The target is the molybdopterin synthase sulfur carrier subunit from Archaea.

Target sequence: MDFQVHCESAVSGPDRSERRAIIVRVLFFGPLAESLGERQVEIPLEFGTTIAQLIERLGLDDFVSGGLRVAIDGNLVNEFDSAIKDSSELAFLPPVSGG

Starting antibody Fv, numbered sequentially along each chain: VH: EVQLQQSGAELVKPGASVKLSCTASGFTPTLLYMHWVKQRPEQGLEWIGRIRPLNGKTKYDPKFQGKATITADTSSNSAYLQLSSLTSEDTAVYYCSRTGFSGDLAYWGQGTLVTVSA VL: DIQMTQSPSSLSASLGGKVTITCKASQDIKNSLAWYQHKPGKGPRLLIHYASFLQPGIPSRFSGSGSGRDYSFSISNLEPEDIATYYCLQYRSGYTFGGGTKLEIK

Predicted structure:
Amino acid sequence: MDFQVHCESAVSGPDRSERRAIIVRVLFFGPLAESLGERQVEIPLEFGTTIAQLIERLGLDDFVSGGLRVAIDGNLVNEFDSAIKDSSELAFLPPVSGG
Amino acid sequence: EVQLQQSGAELVKPGASVKLSCTASGFTPTLLYMHWVKQRPEQGLEWIGRIRPLNGKTKYDPKFQGKATITADTSSNSAYLQLSSLTSEDTAVYYCSRTGFSGDLAYWGQGTLVTVSA
Amino acid sequence: DIQMTQSPSSLSASLGGKVTITCKASQDIKNSLAWYQHKPGKGPRLLIHYASFLQPGIPSRFSGSGSGRDYSFSISNLEPEDIATYYCLQYRSGYTFGGGTKLEIK
Repeated sequence: MDFQVHCESAVSGPDRSERRAIIVRVLFFGPLAESLGERQVEIPLEFGTTIAQLIERLGLDDFVSGGLRVAIDGNLVNEFDSAIKDSSELAFLPPVSGG
Repeated sequence: EVQLQQSGAELVKPGASVKLSCTASGFTPTLLYMHWVKQRPEQGLEWIGRIRPLNGKTKYDPKFQGKATITADTSSNSAYLQLSSLTSEDTAVYYCSRTGFSGDLAYWGQGTLVTVSA
Repeated sequence: DIQMTQSPSSLSASLGGKVTITCKASQDIKNSLAWYQHKPGKGPRLLIHYASFLQPGIPSRFSGSGSGRDYSFSISNLEPEDIATYYCLQYRSGYTFGGGTKLEIK
């Protein structure tokens, strides 16, 4: 199932890659959606923004040690240091709890 | 649906303190920063500081160190701004705001007028 | 520690016209710049974030552009409800508002 990504003219940038924004779709599941007041948002980010940087911006950095899971385009990722690709979909999933 | 409702106007005397409140609905103020912004009559907007309600960590503009104290109470969905040792320079409208998902100030309360008068 | 210089401090323009407001940062802010409309008795209203991205629900006659240290904001097809003060905000490091631009429509 294909997502329709909302892209503005910002992708027609010149030879200065630092000015090119990326747009990502972010999904929040469970208690995260309630806390943030949204289930999904489109977020413009600086080119080269990492998953770790986005986590910190969203206030989720304290959850990483608690087992926060991230999926990109439906696939769980283990490393947060990589740059996010334009038009990616990131899902933030609360830890799996056995209680 | 996200809304920030601020407490009512205050008329206070120099030297006193005042505590303003900002109550959230449509979200729970835990993860994203809550901010306070000052606007004096005929002047622009000045950022005062912010708090992350989940852990209580704050950051202030140096101009407001010692003047402003920002706190939060997650059980009441509220953030607070306390202003101490009030002078005429503290007469202003004070706004609360929540960080947007891009890091900007996306949601705003209606403002609270504080008048400091002898 | 980033300073913002907003110009002009005031503008007067005709209905249906176009105005442009600028903000210059003391250092590269990597498009971490927002534009706000502020009317008395109300909280500021976010119009544009990340230099050029229009908030949902904001009319397309509002636009933003720029990069690095230099940013512009324009309103075309001016309407009476556009009477307001406009501010930029850098949010790259700390939070610094521009001095504001008071817009009047004749």

All structures and effects on binding described here are computed predictions rather than measurements.

## Mutant 1

The mutations are heavy F27D and L32I, both in CDR-H1. Predicted outcome: loss of affinity. Heavy L32 lies against target L36 and L58, whereas isoleucine retains only L36. Heavy D27 keeps little of the phenylalanine's already marginal contact, and the backbone hydrogen bond from heavy T28 to target S35 disappears. Reduced hydrophobic packing may contribute, and the starting design remains the running best.

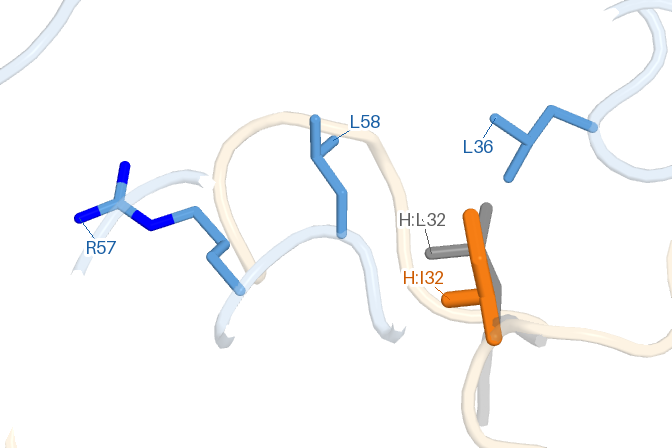
Heavy L32I beside target L36, R57 and L58, with the old side chain gray, the new one orange and target residues blue. These views use one predicted model apiece and draw its polar contacts as dashes; the description keeps to bonds found in a majority of the models.

## Mutant 2

With heavy T28I in CDR-H1 and heavy L54R in CDR-H2, the binder is predicted to bind more readily. Heavy I28 preserves the backbone hydrogen bond to target S35 and adds packing against E34 and S35. Heavy R54 rests on target F63, which leucine only grazes. Either addition could explain the gain, and both mutations enter the running best.

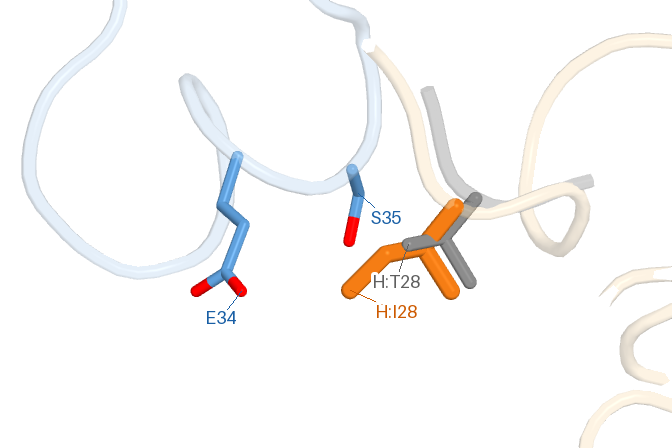
Heavy T28I with target E34 and S35.

## Mutant 3

Following heavy F27L and L31F, the binder is expected to bind less tightly. Heavy L31 sits against target S35, L36 and F63. Phenylalanine leaves S35 and extends to target L32, G59 and L60, while heavy L27 remains peripheral. The pose moves, separating heavy I28 from target S35 and heavy L32 from target L58, so the ring may be too bulky here.

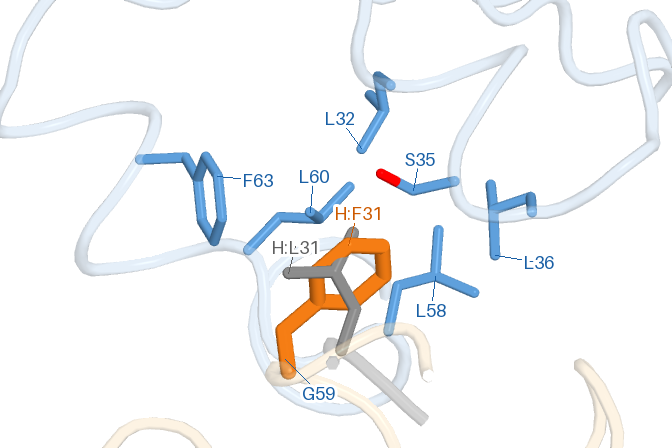
Heavy L31F among target L32, S35, L36, G59, L60 and F63.

## Mutant 4

The mutations are heavy L31V and R98T. Predicted outcome: a large loss of affinity. The shorter valine keeps target L36 and F63 but loses S35. In CDR-H3, threonine gives up the arginine's hydrogen bond to the target L36 backbone, and heavy L32 also leaves L36. A new salt bridge between heavy R52 and target D61 apparently cannot offset this.

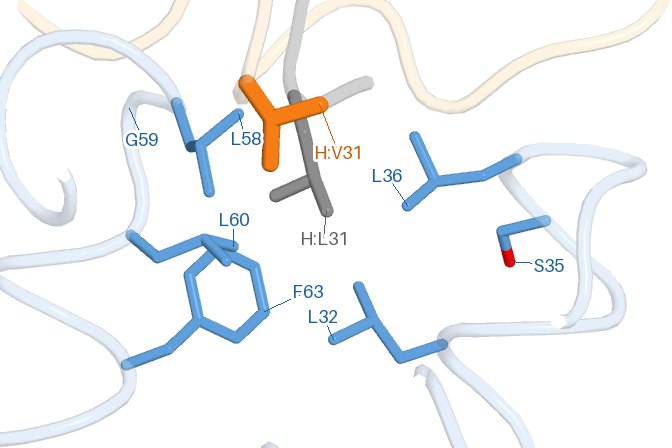
Heavy L31V near target S35, L36 and F63.

## Mutant 5

Carrying heavy L31M and light R92Y, the binder is predicted to bind less readily. Methionine retains the leucine's partners and also reaches target L32, G59 and L60. In CDR-L3, however, neutral tyrosine abolishes the salt bridge to target E46 and finds no stable replacement, which is a plausible source of the loss.

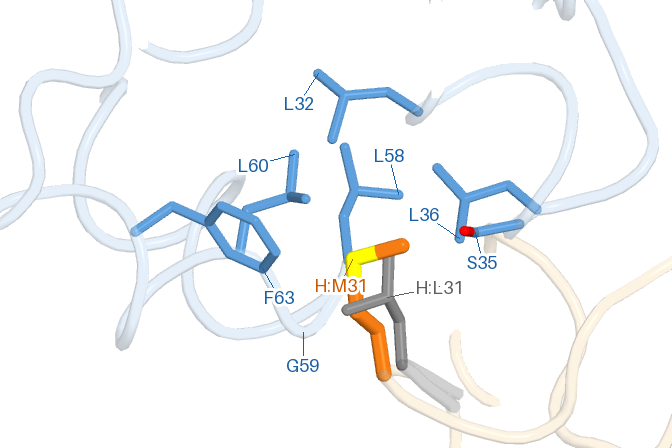
Heavy L31M among target L32, S35, L36, G59, L60 and F63.

## Mutant 6

Following heavy I28T and R54N, the binder is expected to bind less tightly. Heavy T28 hydrogen-bonds to target E34 and S35 through the backbone but lacks the isoleucine's packing. Heavy N54 no longer reaches target F63. The extra hydrogen bonding seems a poor exchange for those side-chain contacts.

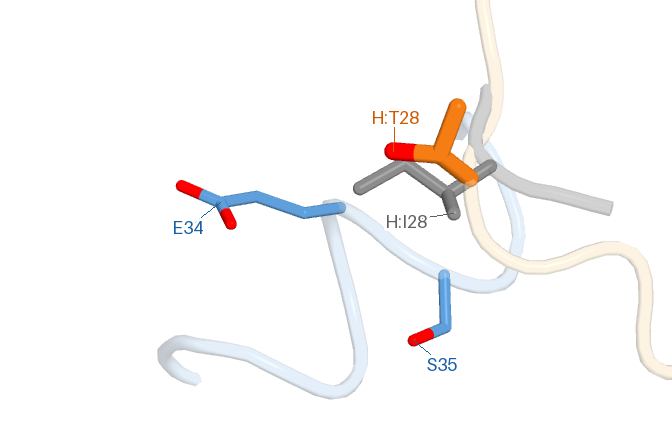
Heavy I28T with target E34 and S35.

## Mutant 7

The mutations are heavy L31Q and R54L. Predicted outcome: loss of affinity. Glutamine hydrogen-bonds to target S35 and contacts G59 and F63, but abandons the hydrophobic L36. Heavy L54 loses target F63 and only brushes D62. Both mutations remove packing, so either could be responsible.

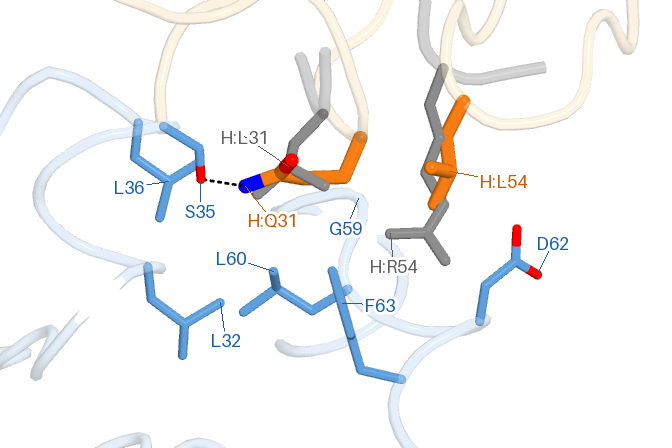
Heavy L31Q and R54L near target S35, L36, G59, D62 and F63.

## Mutant 8

With heavy I28Q and light Y50M, the binder is predicted to bind more readily. In CDR-L2, light Y50 contacts target A21 and P44 and hydrogen-bonds to the E46 backbone; the flexible methionine instead lies along P44, L45 and E46.

Heavy Q28 gives up the isoleucine's packing and backbone bond, but its neighbors engage: heavy P29 meets target L36, heavy T30 bonds to the target S35 backbone, and heavy Y33 bonds to target E56. Heavy R98 loses its bond to target L36. The gain may reflect this resettling of CDR-H1, the methionine, or both. Both mutations join heavy R54 in the running best.

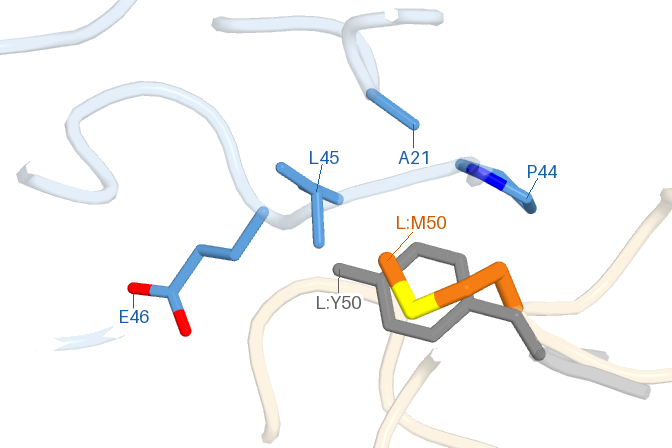
Light Y50M with target A21, P44, L45 and E46.

## Mutant 9

Following heavy L31I and G103D, the binder is expected to bind less tightly. Heavy D103 gives CDR-H3 a salt bridge to target R57, which glycine scarcely contacts. Heavy I31 gains target G59 and L60 but loses its packing and backbone bond with S35. Heavy P29 leaves target L36 and heavy L32 leaves target L58, suggesting that altered CDR-H1 packing outweighs the charge pair.

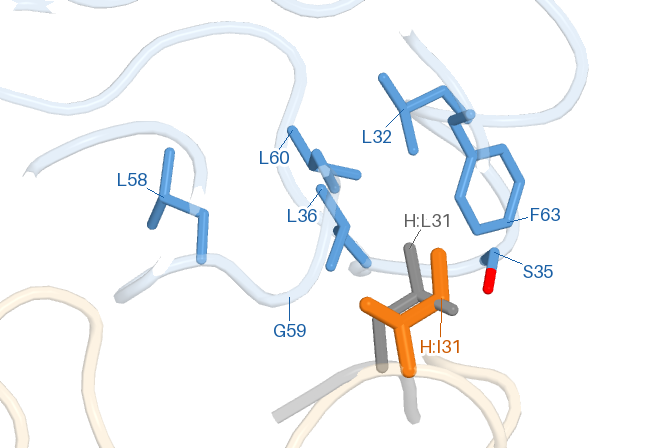
Heavy L31I near target S35, L36, G59, L60 and F63.

## Mutant 10

The mutations are heavy Y33F and F101M. Predicted outcome: loss of affinity. Without its hydroxyl, heavy position 33 cannot hydrogen-bond to target E56. In CDR-H3, heavy F101 occupies a largely hydrophobic site formed by target F28, L36, E38, V41, I43 and L58. Methionine misses V41 and may fill this site less well.

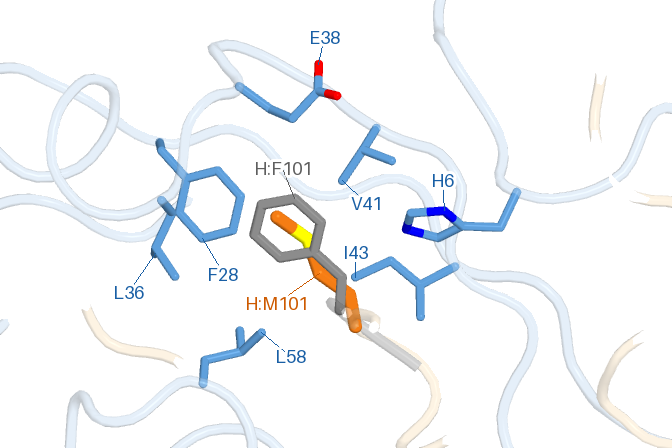
Heavy F101M among target F28, L36, E38, V41, I43 and L58.

## Mutant 11

Carrying heavy Q28K and light M50R, the binder is predicted to bind less readily. Lysine adds a salt bridge to target E34 and a backbone bond to S35, but heavy P29 loses target L36 and heavy T30 loses its backbone bond to target S35. Light R50 keeps target P44 and E46 while releasing L45. These losses may outweigh the polar gains, which include the restored heavy R98 bond to target L36.

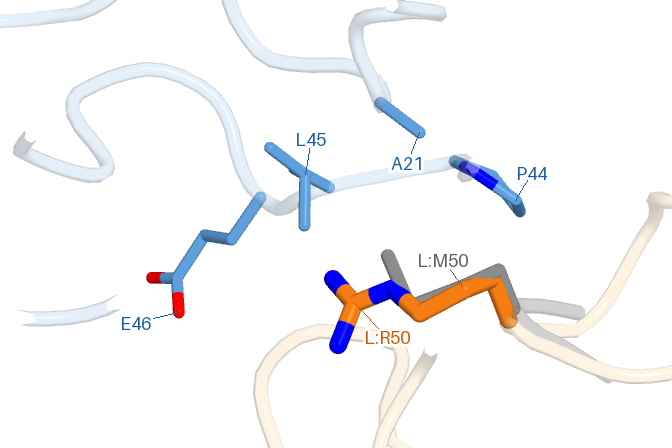
Light M50R with target P44, L45 and E46.

## Mutant 12

Following heavy F101I and S102M, the binder is expected to bind much less tightly. The mutations remove the ring from the hydrophobic site and replace a serine that hydrogen-bonds to the target P44 backbone. The complex cannot be modelled reliably, so the new contacts are unknown.

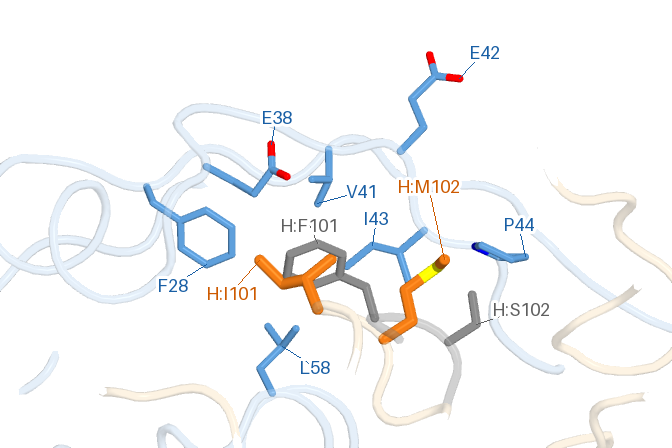
Heavy F101I and S102M with target F28, V41, I43, P44 and L58.

## Mutant 13

The mutations are light K30R and S32E, both in CDR-L1. Predicted outcome: loss of affinity. Arginine adds a salt bridge to the lysine's packing against target E46. Light E32 pairs with target R57 but places a negative charge beside E46, which serine only skims. Repulsion may contribute, as may the lost hydrogen bond between heavy Y33 and target E56.

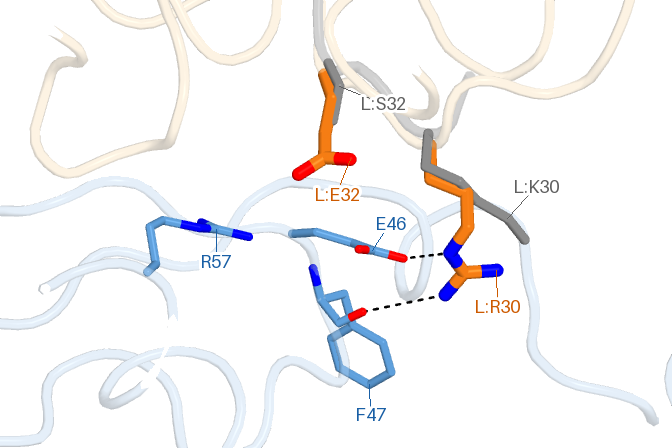
Light K30R and S32E with target E46, F47 and R57.

## Mutant 14

With heavy P29M and L31E, the binder is predicted to bind less readily. Both original residues contact target L36, and neither replacement does. Heavy E31 hydrogen-bonds to target S35 and meets G59 and F63, while heavy R54 loses target F63. A carboxylate probably suits this nonpolar surface poorly.

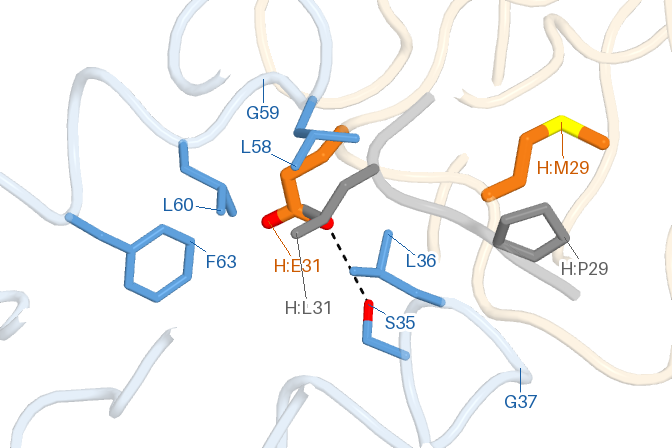
Heavy L31E and P29M near target S35, L36, G59 and F63.

## Mutant 15

Following heavy Y33R and light S32A, the binder is expected to bind much less tightly. Arginine converts the hydrogen bond with target E56 into a salt bridge, while alanine loses only a faint contact with target E46. Heavy R52 loses its bond to the target E56 backbone, and heavy P29 and T30 also lose contacts. The direct changes do not explain so large a drop.

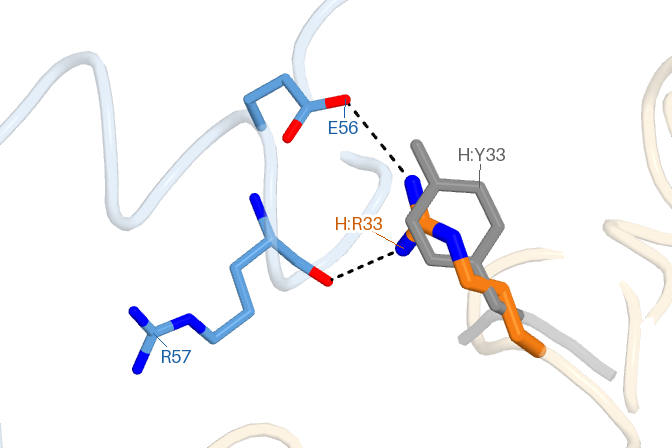
Heavy Y33R with target E56 and R57.

## Mutant 16

The mutations are heavy L32G and N55R. Predicted outcome: a large loss of affinity. Glycine removes the side chain that lies against target L36 and L58 and may loosen CDR-H1. Heavy R55 turns a hydrogen bond with target D62 into a salt bridge, and heavy R52 pairs with target D61. These charge pairs apparently cannot replace the hydrophobic contact.

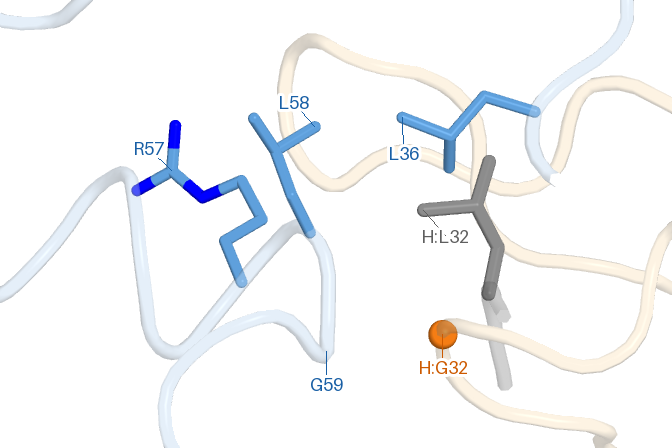
Heavy L32G near target L36, R57, L58 and G59.

## Mutant 17

Carrying heavy F101W and light R92I, the binder is predicted to bind far less readily. Tryptophan contacts the same target residues as phenylalanine, although its bulk could strain the fit. Isoleucine forfeits the salt bridge and packing with target E46. As in mutant 5, removal of light R92 accompanies a loss, but its share is not isolated.

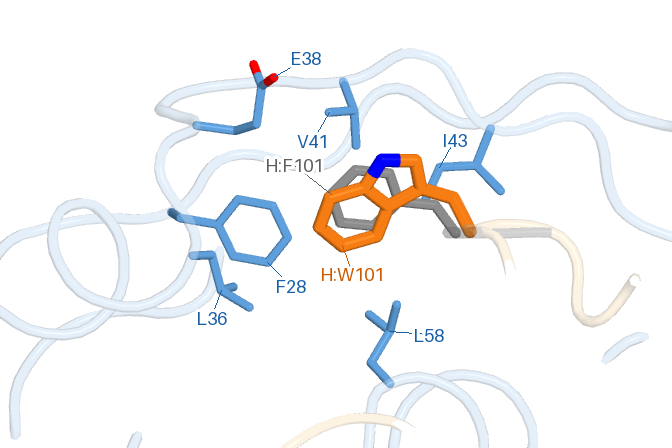
Heavy F101W among target F28, L36, E38, V41, I43 and L58.

## Mutant 18

Following heavy L31W and F101Q, the binder is expected to bind much less tightly. A bulky ring replaces the leucine beside target L36 and F63, and a polar amide replaces the phenylalanine in the hydrophobic site. No dependable pose emerges, so crowding and lost packing remain conjectures.

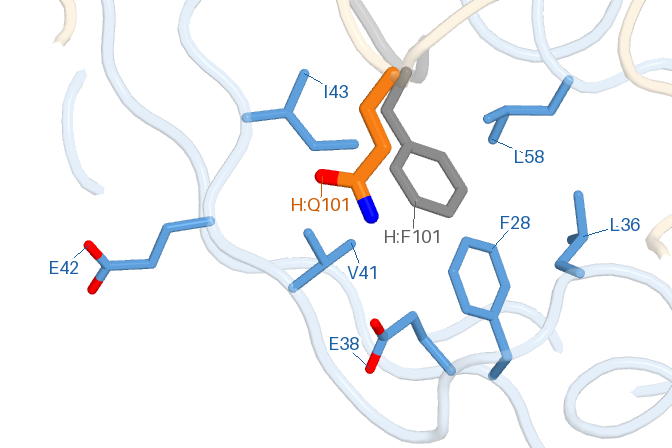
Heavy F101Q laid onto the earlier design's pose, with target F28, L36, V41, I43 and L58.

## Design and target preferences

The overall best design is mutant 8, which differs from the start by heavy T28Q, heavy L54R and light Y50M. Its interface is modelled with confidence, and its predicted binding is much stronger than that of the start.

Final sequence: VH: EVQLQQSGAELVKPGASVKLSCTASGFQPTLLYMHWVKQRPEQGLEWIGRIRPRNGKTKYDPKFQGKATITADTSSNSAYLQLSSLTSEDTAVYYCSRTGFSGDLAYWGQGTLVTVSA VL: DIQMTQSPSSLSASLGGKVTITCKASQDIKNSLAWYQHKPGKGPRLLIHMASFLQPGIPSRFSGSGSGRDYSFSISNLEPEDIATYYCLQYRSGYTFGGGTKLEIK

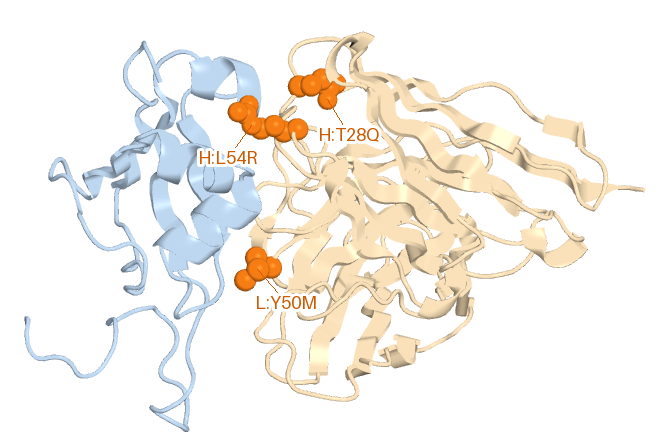
The final complex, with the target pale blue, the binder pale orange and side chains that differ from the start as orange spheres.

Because the mutations come in pairs, preferences at single positions are inferences. The predictions favor a hydrophobic center: phenylalanine at heavy 101 against target F28, L36, V41, I43 and L58, and leucines at heavy 31 and 32 covering target L36, L58 and F63. Heavy P29 adds packing on target L36, and the heavy T30 and L31 backbones bond to target S35.

Around this center, they favor heavy Y33 and R52 at target E56, heavy R54 on target F63, heavy N55 at target D62 and heavy S102 at the target P44 backbone. Light H49, M50 and F53 cover target P44, while positively charged light K30 and R92 meet target E46.

The predictions disfavor resizing the central side chains or making them polar, removing the charge at light 92, and placing an acid beside target E46. Added salt bridges do not rescue mutants that also give up established packing or hydrogen bonds.